A histidine on a surface loop, flanked by a hydrophobic helix face and a scattering of charged side chains, marks this binding site on the mannitol-specific phosphotransferase enzyme IIA component from Bacillota. The binder is a nanobody, numbered sequentially along its chain. All structures and binding effects here are computed rather than measured, and the predictions may be mistaken.

Target sequence: MAFFRKKKQKEDPKNRILDVKNIRTGCRAADSDEAIMSVGHMLLDAGYIDEGYIQGMLNRDHSLTTYIGNDIAIPHGEYEVKDCVKQTGLAIQIYPEGIPWASGRVRVVIGIAATTDEHVTILQNIAEKLGDMDVVEQVVQGSPEFIHSVMTGDAA

Starting nanobody: QVQLVESGGGLVQPGGSLRLSCAASGFTFPIYIMGWYRQAPGKQRELVARFFLRRIKNYADSVKGRFTISGDNAKNTVYLQMNSLKPEDTAVYYCNAIVDVSPDFPRDYEYWGQGTQVTVSS

The two are predicted to dock like this:
Amino acid sequence: MAFFRKKKQKEDPKNRILDVKNIRTGCRAADSDEAIMSVGHMLLDAGYIDEGYIQGMLNRDHSLTTYIGNDIAIPHGEYEVKDCVKQTGLAIQIYPEGIPWASGRVRVVIGIAATTDEHVTILQNIAEKLGDMDVVEQVVQGSPEFIHSVMTGDAA
Amino acid sequence: QVQLVESGGGLVQPGGSLRLSCAASGFTFPIYIMGWYRQAPGKQRELVARFFLRRIKNYADSVKGRFTISGDNAKNTVYLQMNSLKPEDTAVYYCNAIVDVSPDFPRDYEYWGQGTQVTVSS
């Protein structure tokens, strides 16, 4: 009974930084600031950041939008709050009705807490996995488990 | 030492095509976003197209279906293919590059080229 859990495959870094419990669907927000605060609180509750990081995420988006296209935003903290990162990790929130954000609409909000070593790899993975708008549509309609599988390279 | 150099502008008839290129040199940090903005006389500079990590593309509504941004992975170069050009596309076109070095580096850096003139006139 006791050891189902077994063995664990060699951990892909993408699996280590995104836990399915940090993926939330059915979210609503009136604007980008509300969404940034909401996803920032998920990072905080997950133990990835200290609270001061959230204001840094707002400041970063205000200085140059974190909307990257394909209905995606990648809010993350500015340099001044780098010491607020406790552990690299992501939180994902899906907004089916969309949020006005800079010059576009966002339905996929990916909050990033990361050190420099991992930041570039995270951005590259987001671009790779969500570069196709058809995939973004599937993600918006998907379960947290499906979204996790897309972002980590596993098929659902 | 850091430079963005645009080329490919010129005079073209309505309905014609041009291909702009922007070559980036001297950058010691990764460039996350490259893009094109334009400014017509008496108007504010506006986004035309931008390219996140050479995979995720944004276009202004006024150019969708007519303009295509692309990149050369072997070089820090982006292109703007402009088809079905209209007189209202007449502007100086500027290349833009953003190096996003957060969280361990000073603030994001935005760089601009000097611009290349595009004139659409019969």
């Amino acid at each position: 009974m006791a050891f189902f859990r077994k063995k664990k495959q060699k951990e892909d870094p993408k699996n280590r930084i995104l836990d399915v419990k940090n993926i939330r669907t059915g979210c609503r927000a009136a604007d980008s600031d509300e969404a940034i605060m909401s996803v920032g609180h998920m990072l905080l509750d997950a133990g990835y950041i200290d609270e001061g990081y959230i204001q840094g995420m707002l400041n970063r988006d205000h200085s140059l939008t974190t909307y990257i296209g394909n209905d995606i935003a990648i809010p993350h903290g500015e340099y001044e709050v780098k010491d607020c990162v406790k552990q690299t990790g992501l939180a994902i929130q899906i907004y089916p009705e969309g949020i006005p954000w800079a010059s576009g609409r966002v339905r996929v909000v990916i909050g990033i807490a990361a050190t420099t070593d991992e930041h570039v790899t995270i951005l590259q993975n987001i671009a790779e996995k969500l570069g196709d708008m058809d995939v973004v549509e599937q993600v918006v309609q998907g379960s947290p488990e499906f979204i996790h599988s897309v972002m980590t390279g596993d098929a659902a | 030492q850091v430079q963005l150099v645009e080329s490919g502008g010129g005079l073209v008839q309505p309905g014609g095509s041009l291909r702009l290129s922007c070559a980036a040199s001297g950058f010691t940090f990764p460039i996350y976003i490259m893009g094109w903005y334009r400014q017509a006389p008496g108007k504010q500079r506006e986004l035309v197209a931008r390219f996140f990590l050479r995979r995720i593309k944004n276009y202004a509504d006024s150019v969708k279906g007519r303009f295509t941004i692309s990149g050369d992975n072997a070089k820090n170069t982006v292109y703007l293919q402009m088809n079905s050009l209209k007189p209202e596309d007449t502007a100086v076109y500027y290349c833009n590059a953003i190096v996003d070095v957060s969280p361990d580096f000073p603030r994001d850096y935005e760089y601009w080229g000097q611009g290349t003139q595009v004139t659409v006139s019969s």

At the start, the nanobody's CDR2 makes most of the contacts. Its F52, L53, R55, I56 and N58 cover the target's Y67–N70 loop and the helix bearing L123 and A127, while its R50 hydrogen-bonds to the backbone of target Y67. In CDR3, D108 forms a salt bridge with target R60. Each mutant is built on the best design so far and compared with it.

The predicted effect of F52Y with I56V is that binding gets much weaker. In CDR2, F52 lies against target I68, I74, L123 and A127, and I56 against the neighboring loop. The mutant cannot be placed reliably on the target. A hydroxyl in a greasy pocket or a shortened aliphatic side chain could each be responsible, and both changes are dropped.

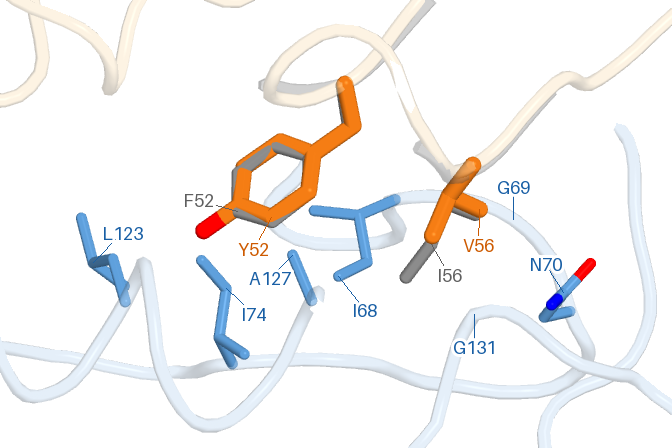
F52Y and I56V near target I68, I74, L123 and A127, with old side chains gray, new ones orange and target residues blue. Here and below, any dashes link polar atoms that lie close in one sampled model; the text counts only contacts that most of the models share.

The mutant with N58D and S102R is predicted to bind more tightly than the starting design. In CDR2, D58 keeps the asparagine's contacts with target Y67 and G69 and adds a hydrogen bond to target S103, for which a carboxylate is a good acceptor. In CDR3, S102 only grazes the target and R102 finds no lasting partner, though nearby P106 now reaches target Y79. Either change could contribute, and both are carried forward.

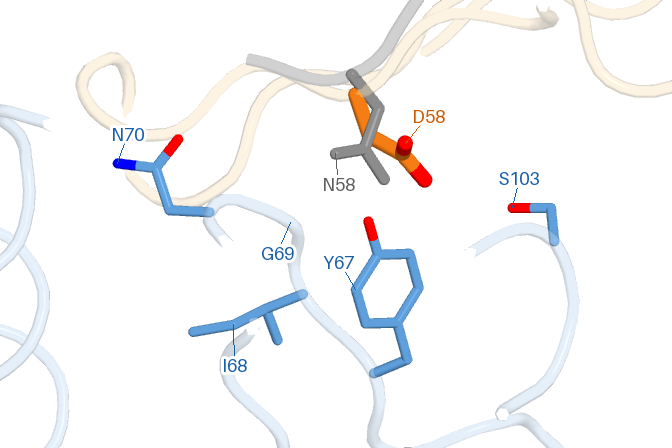
N58D beside target Y67, G69 and S103.

Assuming the binder acquires R54L and D108E, the complex is predicted to be about as stable as before. Position 54 in CDR2 stays clear of the target with either side chain. The longer E108 loses the salt bridge to target R60, and P106 leaves target Y79. The contacts do not explain why this costs so little, and neither change is kept.

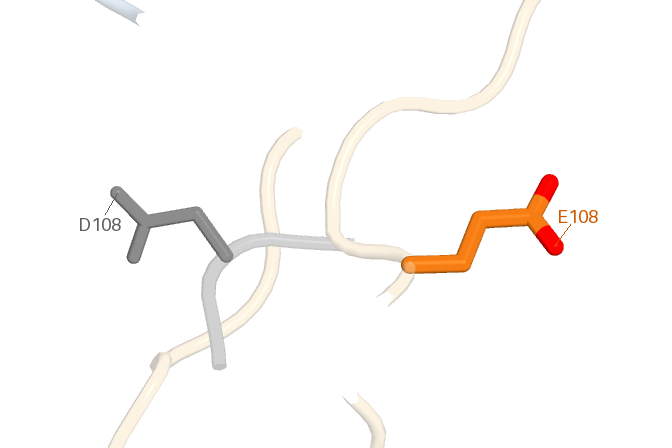
D108E, with the old binder laid onto the new pose and no target residue close enough to draw.

The short version for L53V: worse predicted binding. This CDR2 leucine spans target L123, Q124 and A127, whereas valine reaches only the last two, and the binder's D108 also loses its salt bridge. The extra carbon seems necessary to cover the helix face, so leucine stays.

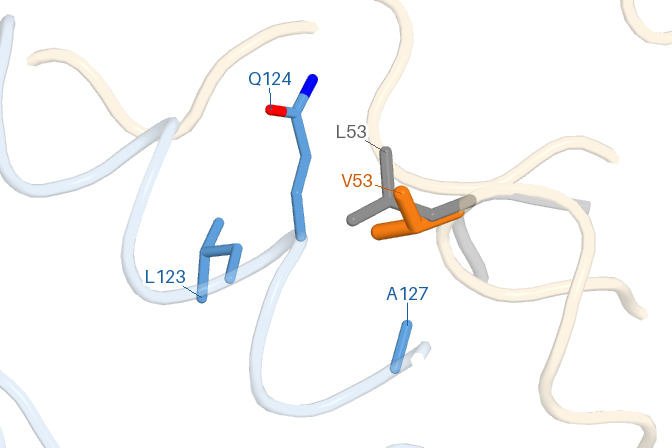
L53V against target L123, Q124 and A127.

Binding is expected to become much weaker with I98K and F105L, both in CDR3. Lysine still touches target L64, as isoleucine does, and residue 105 only brushes target Y79 in either form. The contacts therefore explain little, although a charge beside a leucine may be costly. Both changes are discarded.

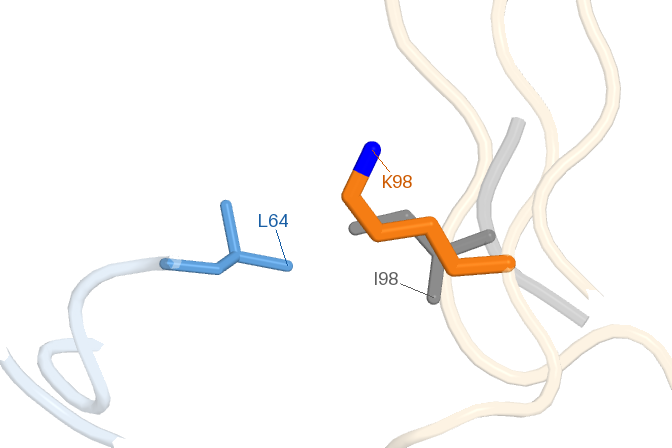
I98K next to target L64.

The mutant carrying P103T and D108E is expected to bind more tightly than the best design so far. Residue 103 only skims target T116 before and after. E108 keeps the salt bridge to target R60 and adds a hydrogen bond to target H76. The binder's F105 settles against target Y79, K82 and V85, while P106 leaves Y79. Since E108 makes no such contacts alongside R54L, removing the proline may let CDR3 rearrange to use the longer acid. Both changes are kept.

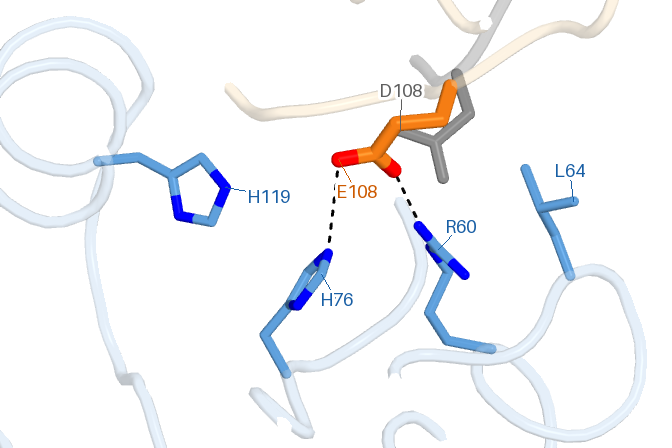
D108E among target R60, L64, H76 and H119.

If the binder takes on I56W, the predicted complex is far less stable. Isoleucine fits between target I68, G69, N70 and G131, and with tryptophan no dependable bound arrangement emerges. The indole is probably too bulky for this space between loop and helix, and I56 remains.

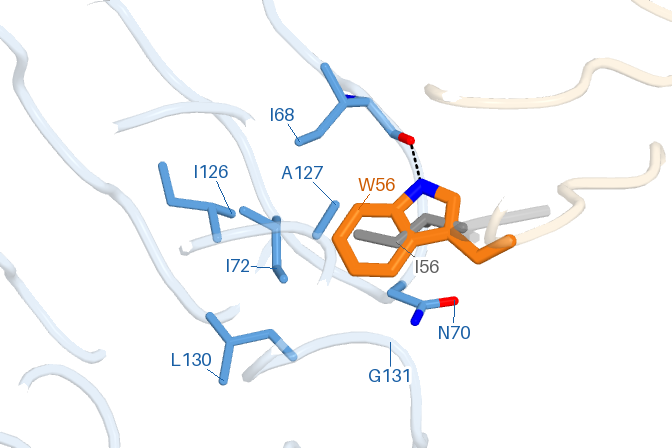
I56W near target I68, N70, A127 and G131.

For F29G, the prediction is better binding. Neither side chain at this CDR1 position holds any contact with the target, but the binder's Y32 gains contact with target H119, and its E108 now rests against target H76. The benefit looks indirect, perhaps because glycine lets CDR1 settle differently. The change is carried forward.

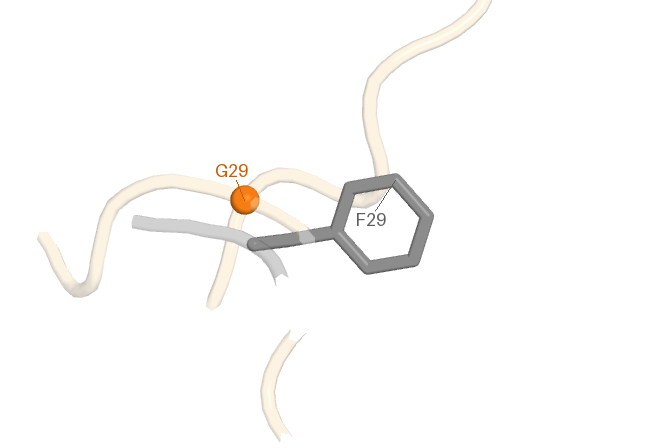
F29G, with no target residue close enough to draw.

The expected effect of P30S with R54L is that binding gets neither stronger nor weaker. In CDR1, proline grazes target V120 and serine grazes target F3, while position 54 remains unengaged. The binder's Y32 trades target H119 and V120 for I74, and its R102 moves from target T116 to Y79. These exchanges may roughly cancel, and neither change is adopted.

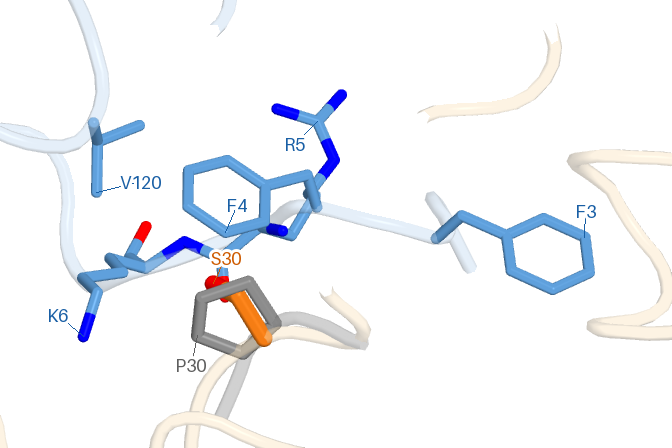
P30S with target F3, F4, R5, K6 and V120.

With P30S and Y109E, the nanobody is predicted to bind about as tightly as the best design so far. S30 gives up a faint contact with target V120, and E109 in CDR3 gains an equally faint one with target L64. The binder's R102 again swaps target T116 for Y79. Both mutated positions appear peripheral, and the design stays as it is.

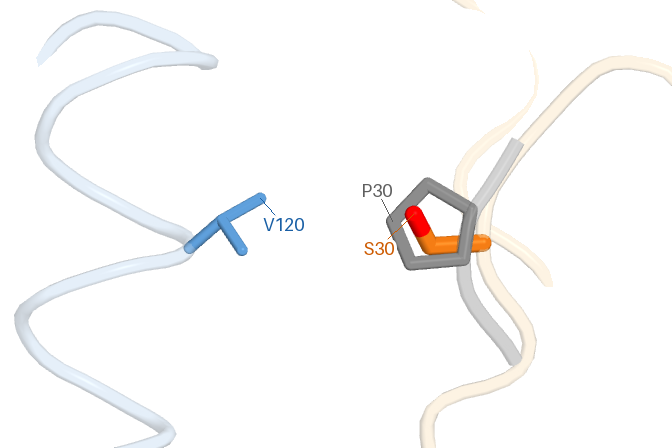
P30S near target V120.

Assuming the binder acquires F105L by itself, the complex is expected to be much less stable. F105 now lies against target Y79, K82 and V85, and its backbone hydrogen-bonds to target T116. Leucine keeps only Y79 and K82. Its neighbors suffer too: R102 and T103 let go of target T116, and D104 loses its salt bridge to target K82. The broad, flat ring seems to anchor this whole stretch of CDR3, and it is retained.

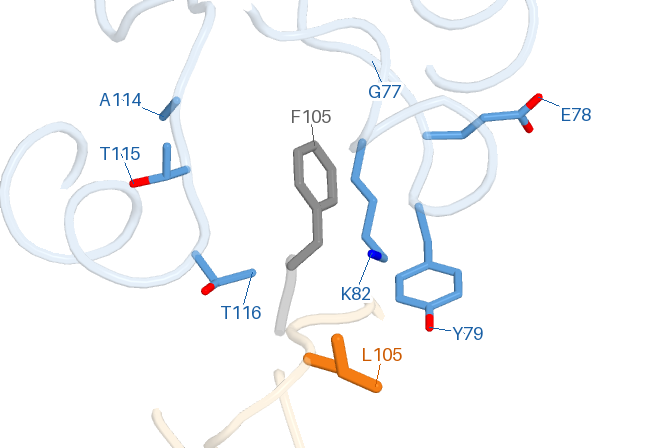
F105L beside target Y79, K82 and T116.

In short, Y32S with R107K means worse predicted binding. Y32 in CDR1 covers target H119, V120 and L123, none of which the small serine holds. In CDR3, K107 keeps the arginine's contact with target Y79 but not its salt bridge to target E80, perhaps for lack of reach. Either loss could matter, and both changes are set aside.

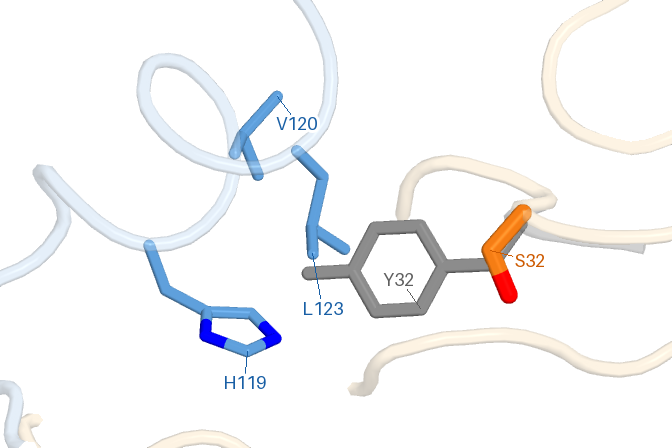
Y32S facing target H119, V120 and L123.

Together, R55H and P106H are expected to leave binding about where it is. H55 keeps the arginine's contact with target A127 and adds E128. H106 stays against target H119 and exchanges the proline's contacts with target T115 and T116 for a hydrogen bond to the backbone of target G77. Gains and losses seem to balance, and neither change is kept.

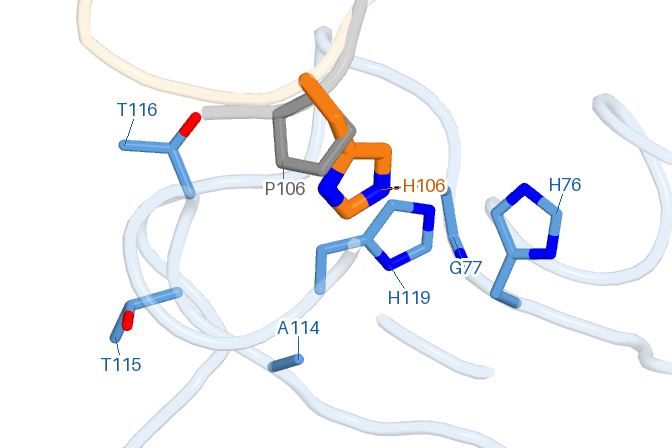
P106H near target G77, T115, T116 and H119.

The mutant with D58S and P106S is predicted to bind far less tightly than the best design so far. S58 touches target Y67 but no longer G69. S106 hydrogen-bonds to target H119 but leaves T115 and T116, and the binder's R102 and T103 also lose target T116. Two small side chains apparently cover too little surface for a new hydrogen bond to compensate, so both are dropped.

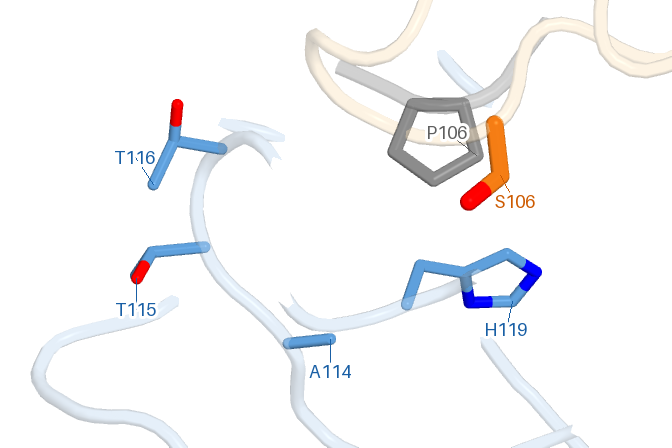
P106S near target T115, T116 and H119.

Should the binder acquire I56L and R107Y, the modelled complex becomes less stable. Leucine trades target G69 for A127, a modest shift in packing. Y107 still lies against target Y79 but has no charge to pair with target E80, and the binder's D104 loses its salt bridge as well. The lost ion pairs are a plausible cause, though the leucine may share the blame. Neither change is kept.

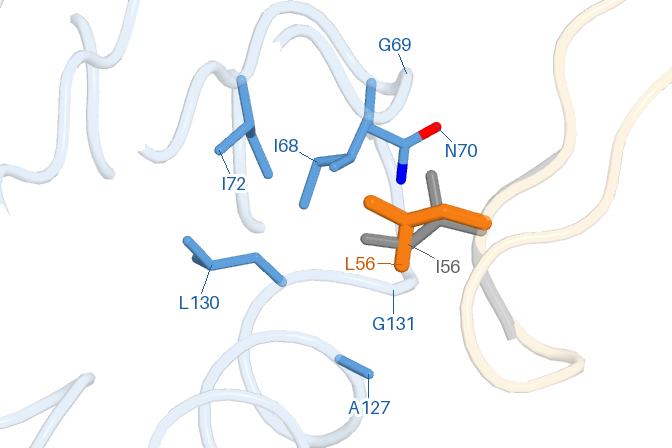
I56L among target I68, G69, N70, A127 and G131.

The short version for F52M with P106N: much worse computed binding. Methionine keeps target I68 and L123 but loses I74 and A127, suggesting that a flexible chain fills this pocket less well than a ring. N106 hydrogen-bonds to target H119 while leaving T115 and T116, and the binder's Y32 slips off target H119 and V120. Both changes are discarded.

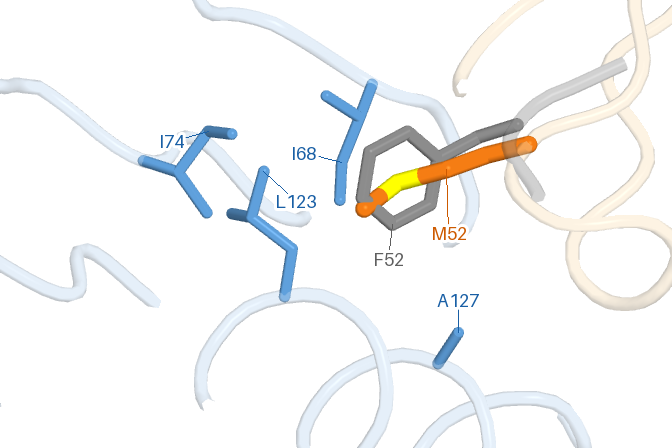
F52M against target I68, I74, L123 and A127.

The predicted effect of D104M with P106T is much weaker binding. D104 hydrogen-bonds to target Y79 and pairs with target K82, whereas the uncharged methionine ends up at target R60 and L123. T106 gives up the proline's contacts and only grazes target Y79. CDR3 appears displaced, perhaps through losing both an ion pair and a rigid residue, and neither change is adopted.

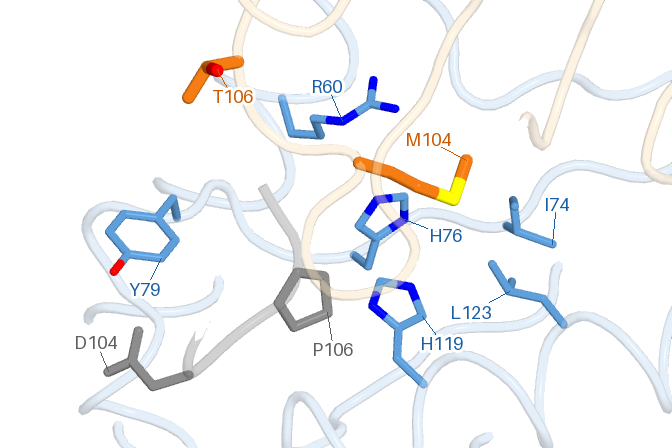
D104M and P106T near target R60, Y79, H119 and L123, with the old binder laid onto the new pose.

A mutant bearing R102F and E108L is expected to bind far less tightly than the best design so far. By now R102 touches target T116 and forms a salt bridge with target D117, while phenylalanine holds neither. L108 loses the glutamate's bonds to target R60 and H76 and merely brushes R60. Hydrophobic side chains seem poor partners for these polar groups, and both changes are dropped.

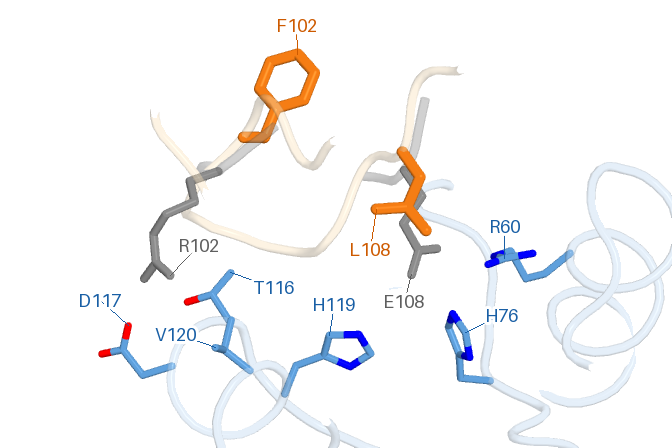
R102F and E108L near target R60, H76, T116 and D117.

The best design overall is the one completed by F29G, which also carries N58D, S102R, P103T and D108E. It is predicted to bind far better than the start, with a confidently modelled interface.

Final nanobody: QVQLVESGGGLVQPGGSLRLSCAASGFTGPIYIMGWYRQAPGKQRELVARFFLRRIKDYADSVKGRFTISGDNAKNTVYLQMNSLKPEDTAVYYCNAIVDVRTDFPREYEYWGQGTQVTVSS

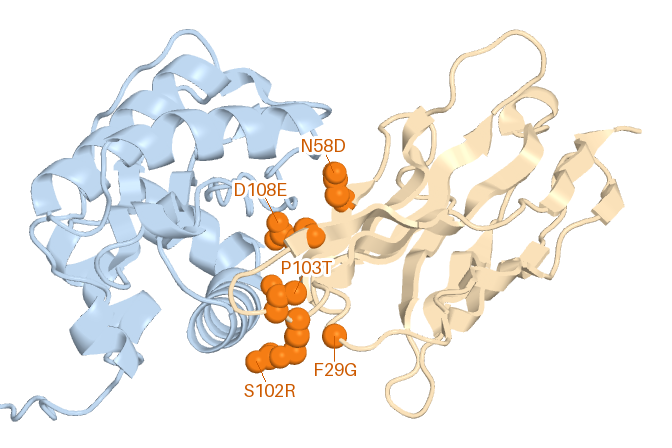
The final complex, with the target pale blue, the binder pale orange and side chains that differ from the start as orange spheres.

Against this target, the predictions favor closely fitted hydrophobic side chains over I68, I74 and the L123–A127 helix face: phenylalanine at binder position 52, leucine at 53 and isoleucine at 56, with Y32 alongside. A second phenylalanine, at 105, suits the target's Y79, K82 and V85. Around these, they favor complementary charges, with binder R102 facing target D117, D104 facing K82, R107 facing E80, and E108 facing R60 and H76. The binder's G29, D58 and T103 complete the preferred set, although only the glycine's benefit is tested in isolation.

The clearest things to avoid are shrinking binder residue 53, putting a bulky ring at 56 and removing the ring at 105. Paired changes also argue against replacing F52 or Y32, neutralizing the CDR3 charges, or putting serine, asparagine or threonine at 106. Binder positions 30, 54, 55 and 109 look more tolerant, but no mutant that alters them brings a predicted gain.